# Nanobody design against an Enterococcus faecalis HNH protein

The target is an HNH endonuclease signature motif containing protein from Enterococcus faecalis, possibly a single domain of it.

Target sequence: MITQERLKELLEYNPETGQFTNKILRGRLKVGAFAGTLRSDGYIQIRLDKKAYYAQQLAFLYMTGKLPEEVDHINRVRSDNRWVNLRESNRQENSRNRKS

Starting nanobody, numbered sequentially along the chain: QVQLQESGGGLVQAGGSLRLSCAGSGRTSSIYTMAWFRQAPGKEREFVSSIQRDGSIIVYRDSVKGRFTIARDNAANAVYLQMNSLKPEDTAVYYCAAKLVGVKDLYWGQGTQVTVSS

All structures and outcomes below were computed, and none was measured in an experiment.

## Round 1

The binder received arginine in place of Tyr32 and valine in place of Thr33 in CDR1, threonine in place of Ser50 in CDR2, and leucine in place of Gly102 in CDR3. The predicted effect was negative, so the starting sequence remained the working design.

Arg32 lay against the target's Ile74 and Arg87 as tyrosine had, but brought positive charge close to that arginine. Val33 only grazed target Val84, where threonine had packed. Thr50 kept a hydrogen bond to target Trp83 and Leu102 reached target Arg76, while hydrogen bonds to target Leu86 and Asn75 disappeared elsewhere. Repulsion may have contributed, though no replacement was isolated.

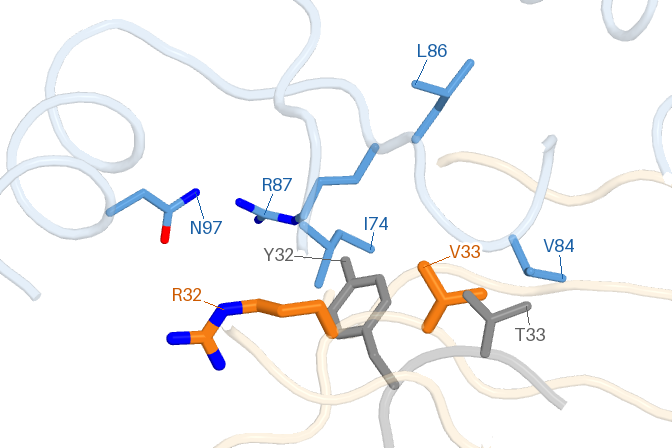
Arginine in place of Tyr32 and valine in place of Thr33 near target Ile74, Val84 and Arg87, with old side chains gray, new ones orange and target residues blue. Each close-up shows one of several predicted models, with close polar atoms joined by dashes; the text follows the consensus of the predictions, so the two can differ.

## Round 2

Glutamine in place of Thr33 gave a large predicted loss and was discarded. Threonine had rested on the target's Val84, whereas the variant could not be placed reliably on the target. The longer side chain may not have fitted.

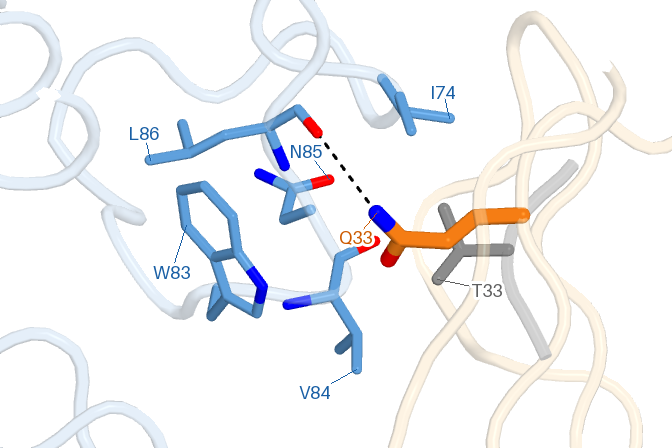
Glutamine in place of Thr33, with target Ile74, Val84 and Leu86.

## Round 3

Proline in place of Lys99, in CDR3, produced a predicted gain and entered the working design.

Lysine had lain across the target's Ile74, Asn75, Val84 and Asn85, with its charge near target Arg82. Proline packed only on Ile74. Elsewhere, binder Phe47 gained contact with Val84, and binder Asp62 lost its salt bridge to target Lys8. Removing a repulsive charge, and perhaps stiffening the loop, apparently outweighed the lost contacts.

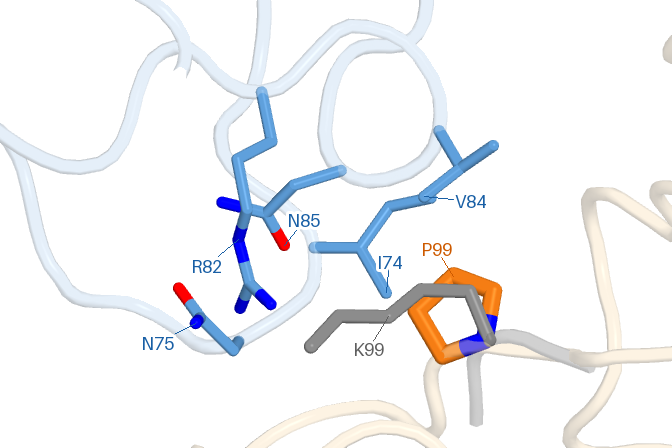
Proline in place of Lys99, with target Ile74, Arg82 and Val84.

## Round 4

Asparagine in place of Thr33 came with tryptophan in place of Leu100, glutamate in place of Val103 and isoleucine in place of Leu106, all three in CDR3. The predicted effect was positive, and the whole set was carried forward.

Thr33 had by now only brushed the target. Asn33 packed on target Ile74 and Val84 and hydrogen-bonded to the backbone of Val84 and Leu86, a role well suited to a short amide. Ile106 added target Arg82 to leucine's contact with Val84, while positions 100 and 103 stayed peripheral. In the framework, Arg45 regained a salt bridge to target Glu16 as Phe47 lost hold of that residue. Asn33 was a plausible contributor, but the gain belonged to the group.

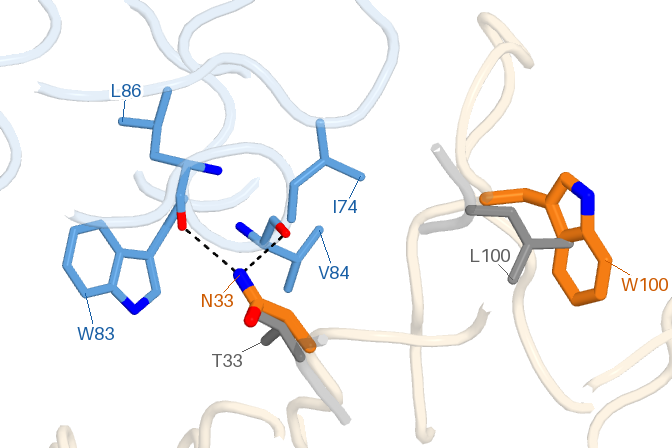
Asparagine in place of Thr33 and tryptophan in place of Leu100, with target Ile74, Val84 and Leu86.

## Round 5

With glutamine in place of Ser50, the result was a predicted loss, and serine stayed.

Serine had hydrogen-bonded to the target's Trp83. Glutamine instead packed on Trp83 and Val84 and bonded to the Val84 backbone, while binder Ile57 came away from target Phe60. A small hydroxyl group seemed to suit this helical patch better than a longer side chain.

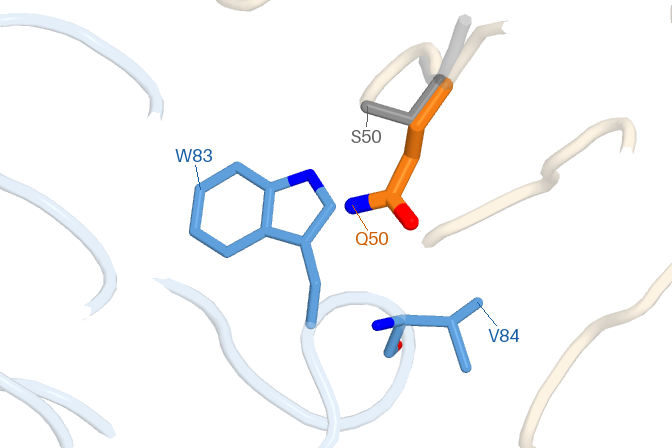
Glutamine in place of Ser50, with target Trp83 and Val84.

## Round 6

This round put phenylalanine in place of both Asn33 and Ser50, leucine in place of Ala35 in CDR1, and valine in place of Ala97 in CDR3. The predicted effect was strongly negative, and none was kept.

No dependable binding arrangement emerged. Asn33 and Ser50 had supplied hydrogen bonds, and both alanines had lightly touched target Val84. Enlarging all four probably crowded the surface around target Trp83 and Val84 while removing those polar links.

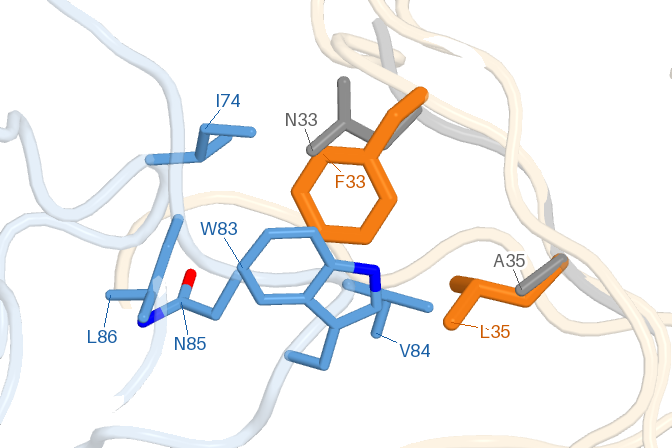
Phenylalanine in place of Asn33 and leucine in place of Ala35, laid onto the earlier design's pose beside target Trp83, Val84 and Leu86.

## Round 7

Threonine in place of Tyr32, lysine in place of Asn33, valine in place of Ser50 and isoleucine in place of Val59, in CDR2, led to a large predicted loss. The working design stood.

The variant's position on the target was too uncertain to assign contacts. Previously, Tyr32 had packed on target Ile74 and Arg87, and Val59 on target Met63 and Trp83. Lysine and valine were unlikely to reproduce the hydrogen bonds of Asn33 and Ser50, though the blame could not be apportioned.

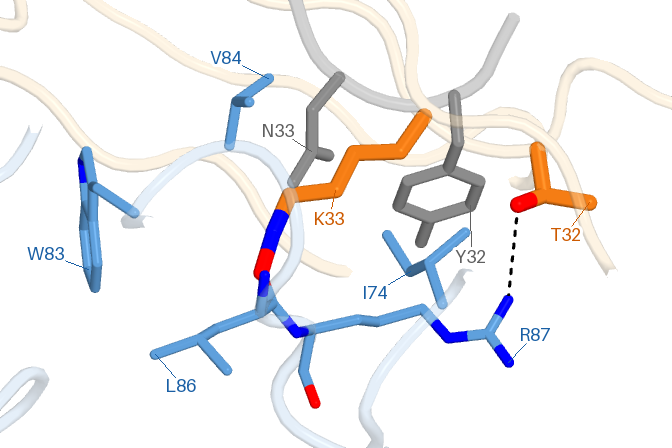
Lysine in place of Asn33 and threonine in place of Tyr32, with target Ile74, Val84, Leu86 and Arg87.

## Round 8

For tryptophan in place of Pro99, the predicted effect was strongly negative, so proline remained.

Proline now sat against the target's Ile74, Val84 and Asn85. Tryptophan touched these and also target Asn75 and Arg82, so the contacts alone did not explain the loss. Its bulk, or the removal of proline's backbone constraint, may have disturbed CDR3.

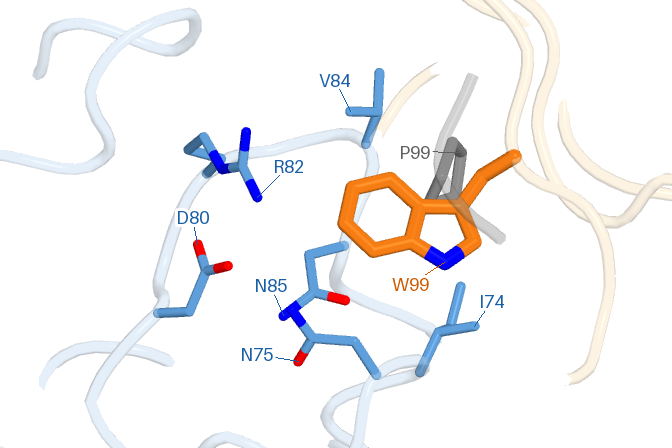
Tryptophan in place of Pro99, with target Ile74, Asn75, Arg82, Val84 and Asn85.

## Round 9

Tyrosine in place of Val101, in CDR3, brought a predicted gain and joined the working design.

Valine had scarcely reached the target loop carrying Ile74 and Arg76. Tyrosine packed on both and hydrogen-bonded to Arg76. Its extra reach probably helped, with a ring suited to nonpolar surface and a hydroxyl able to meet a polar partner.

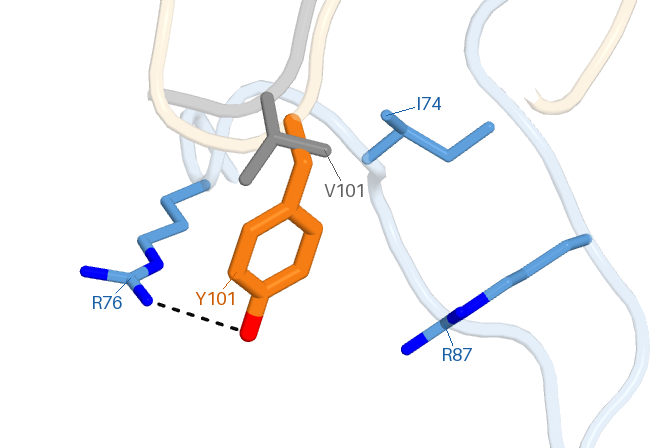
Tyrosine in place of Val101, with target Ile74 and Arg76.

## Round 10

The replacements were histidine in place of Tyr32, proline in place of Ser50, threonine in place of Ile57 in CDR2, and lysine in place of Glu103. Together they gave a large predicted loss and were dropped.

His32 kept contact with target Ile74 but not Arg87, and Pro50 touched target Trp83 without serine's hydrogen bond. Thr57 added Trp83 to its contact with target Phe60, and CDR3 gained backbone hydrogen bonds, including one from Lys103 to target Asn75. Those additions apparently could not offset the losses, which included the salt bridge from binder Arg45 to target Glu16.

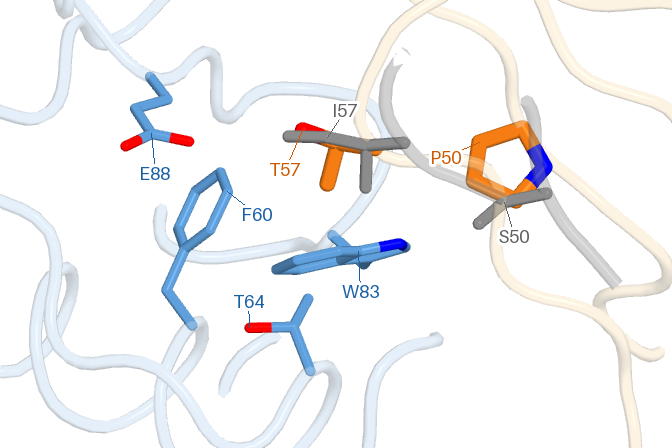
Threonine in place of Ile57 and proline in place of Ser50, with target Phe60 and Trp83.

## Round 11

The binder took aspartate in place of Tyr32, histidine in place of Arg53 in CDR2, leucine in place of Tyr101, and glutamine in place of Asp105 in CDR3. The predicted effect was positive, and this became the working design.

Asp32 traded tyrosine's packing for a salt bridge to target Arg87. His53 packed on and hydrogen-bonded to the same strand residue, whereas Arg53 had made no lasting contact. Leu101 kept target Ile74 but gave up Arg76, and position 105 stayed out of contact. Binder Lys104 also gained a backbone hydrogen bond to target Arg82. Better charge matching around Arg87 was a likely explanation, though it was not tested separately.

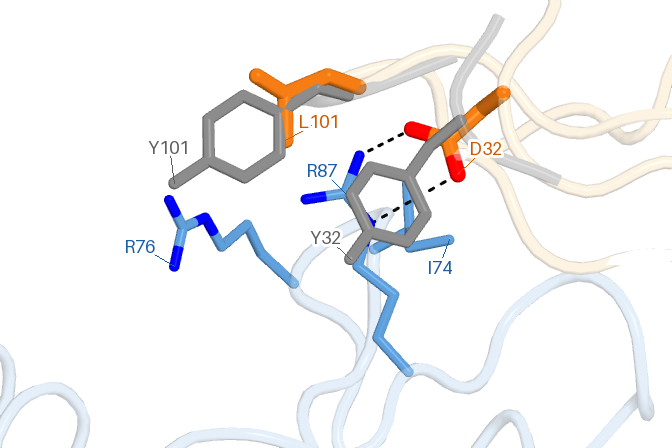
Leucine in place of Tyr101 and aspartate in place of Tyr32, with target Ile74, Arg76 and Arg87.

## Round 12

A large predicted loss followed from aspartate in place of Asn33, and asparagine was retained.

Aspartate packed on target Ile74 and formed a salt bridge with target Arg87, but the hydrogen bonds to the Val84 and Leu86 backbone vanished. The two side chains are nearly the same size, yet only asparagine can donate a hydrogen bond. That ability seemed to matter more here than an added charge pair.

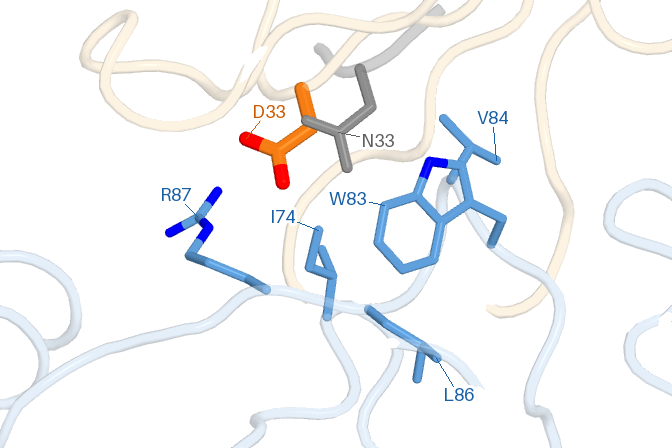
Aspartate in place of Asn33, with target Ile74, Val84, Leu86 and Arg87.

## Round 13

Tyrosine in place of Gln52, in CDR2, had a strongly negative predicted effect and was set aside.

Glutamine had hydrogen-bonded to the backbone of target Leu86. Tyrosine instead lay against target Phe60 and Arg87. The ring may have been too bulky beside this strand, although the contacts did not establish the cause.

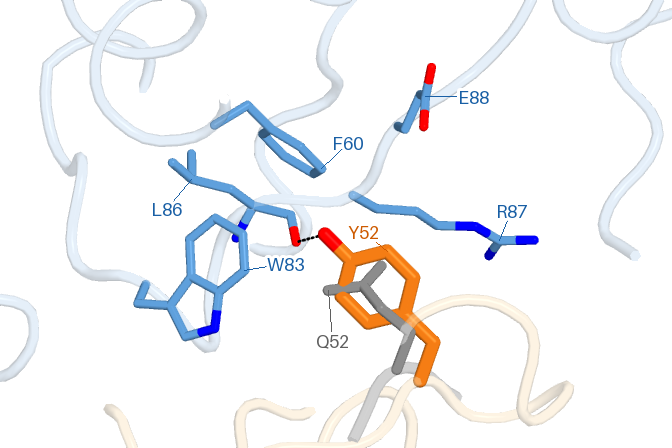
Tyrosine in place of Gln52, with target Phe60, Leu86 and Arg87.

## Round 14

Tyrosine in place of Asp32, threonine in place of Asn33 and arginine in place of His53 restored three starting residues, alongside proline in place of Lys104 in CDR3. The outcome was a large predicted loss, leaving the working design unchanged.

Tyr32 packed on and hydrogen-bonded to target Arg87, but the salt bridge was gone and Arg53 made no stable contact. Thr33 touched target Val84 without asparagine's backbone bonds. Pro104 kept the backbone bond to target Asn75 but lost that to Arg82. These polar links probably mattered collectively.

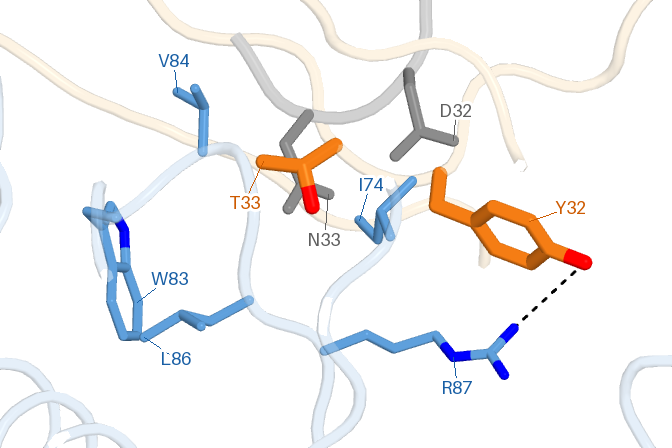
Threonine in place of Asn33 and tyrosine in place of Asp32, with target Val84, Leu86 and Arg87.

## Round 15

Glycine in place of Ala35, phenylalanine in place of Pro99, tyrosine in place of Leu101 and arginine in place of Gly102 were tried together. Their predicted effect was strongly negative, and they were not adopted.

Phe99 added target Asn75 to proline's contacts, while Gly35 and Arg102 lost their predecessors' faint ones. Tyr101 lay on target Arg96, away from Ile74, and binder Lys104 lost its bond to target Arg82. Since tyrosine had helped in round 9, its new location suggested a rearranged loop, possibly caused by the bulky residue at 99.

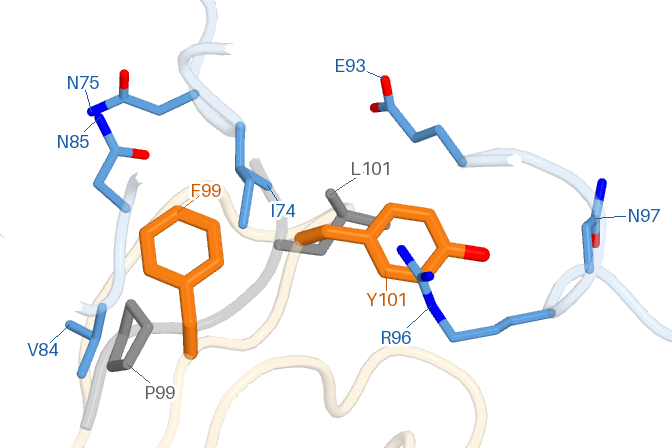
Phenylalanine in place of Pro99 and tyrosine in place of Leu101, with target Ile74, Asn75, Val84 and Arg96.

## Round 16

Glutamate in place of Gln52 caused a large predicted loss, so glutamine stayed.

The hydrogen bond to the target's Leu86 backbone disappeared, and glutamate only skimmed target Phe60, Leu86, Arg87 and Glu88. Binder Asp32 and Val59 gained some packing. A negative charge reaching toward the backbone and Glu88, with no salt bridge to compensate, may have been costly.

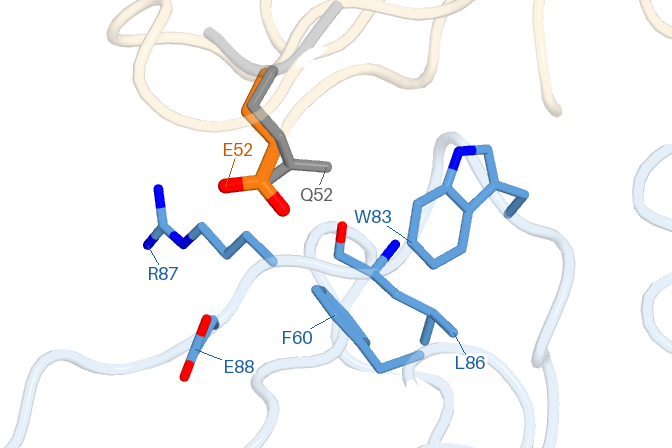
Glutamate in place of Gln52, with target Phe60, Leu86, Arg87 and Glu88.

## Round 17

This variant carried histidine in place of Asp32, alanine in place of Pro99, valine in place of Leu101 and aspartate in place of Ile106. The predicted effect was negative, and the working design was kept.

His32 exchanged the salt bridge to target Arg87 for packing and a hydrogen bond. Ala99 retained only target Val84, and Val101 made just glancing contact with target Ile74. Asp106 preserved isoleucine's packing and added a salt bridge to target Arg82, but binder Lys104 lost its bond there. Thinner coverage of Ile74 by CDR3 may have contributed.

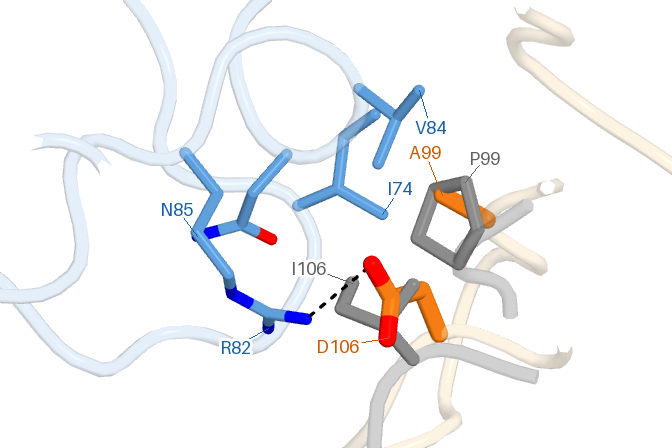
Aspartate in place of Ile106 and alanine in place of Pro99, with target Ile74, Arg82 and Val84.

## Round 18

With aspartate in place of Gln52, the predicted effect was essentially neutral, and glutamine remained in the working design.

Aspartate made no persistent target contact, so the hydrogen bond to target Leu86 appeared dispensable. Its loss alone therefore could not explain rounds 13 and 16. More likely, tyrosine and glutamate brought unsuitable bulk or charge to the surface, while the shorter aspartate stayed clear.

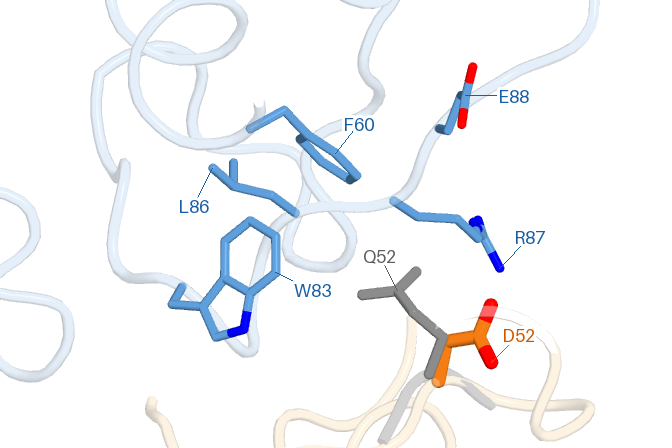
Aspartate in place of Gln52, with target Phe60, Leu86 and Arg87.

## Round 19

Methionine in place of Leu101 gave no appreciable predicted change and was not carried forward.

Leucine had packed on target Ile74, whereas methionine brushed Ile74, Arg76 and Arg87. Binder Asp32 picked up Ile74 and Gln52 picked up Arg87, while Lys104 lost its bond to target Arg82. These small shifts may have cancelled out.

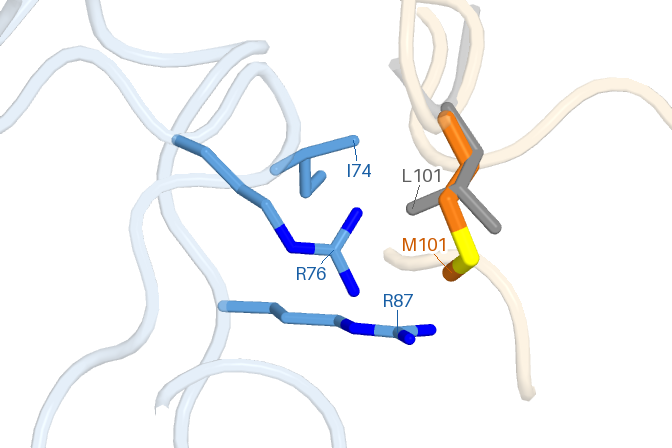
Methionine in place of Leu101, with target Ile74, Arg76 and Arg87.

## What the predictions favor against this target

The best design came from round 11 and combined the replacements retained from rounds 3, 4, 9 and 11, with leucine superseding tyrosine at 101. It showed a large predicted gain over the start, and its interface was modelled with confidence.

Final sequence: QVQLQESGGGLVQAGGSLRLSCAGSGRTSSIDNMAWFRQAPGKEREFVSSIQHDGSIIVYRDSVKGRFTIARDNAANAVYLQMNSLKPEDTAVYYCAAPWLGEKQIYWGQGTQVTVSS

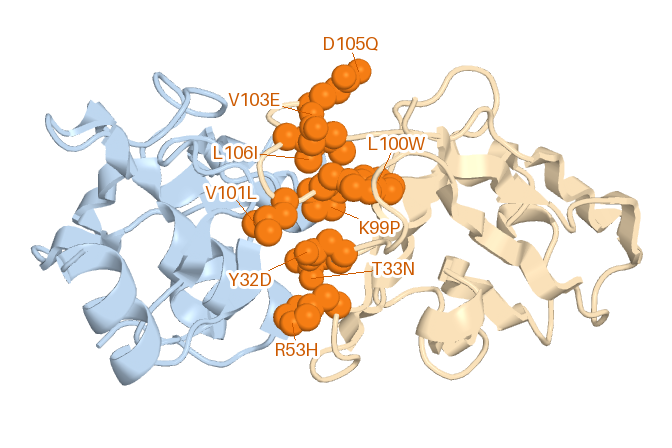
The whole final complex, with the target pale blue, the binder pale orange and side chains that differ from the start as orange spheres.

The predictions favored small polar side chains facing the target's Trp83 to Leu86: asparagine at binder position 33 to bond with the backbone, and serine at 50 to bond with Trp83. Target Arg87 was best served by an acidic residue at 32 and histidine at 53, although these arrived together. Position 52 accepted glutamine or aspartate.

In CDR3, they favored compact, uncharged proline at 99 against target Ile74 and Val84, and a fairly large, mostly nonpolar side chain at 101, such as leucine, methionine or tyrosine. Ile106 covered target Arg82 and Val84, while the backbone of Lys104 bonded to target Asn75 and Arg82. The unchanged framework completed the interface, with Phe37, Arg45 and Trp108 around target Glu16, and Phe47 on target Pro15, Met63 and Trp83.

The predictions disfavored longer side chains at 33 and 50, aspartate at 33, tyrosine or glutamate at 52, aromatic rings at 99, and probably positive side chains beside target Arg82 or Arg87. Extra contacts were no guarantee of a predicted gain when size or chemistry did not suit the site.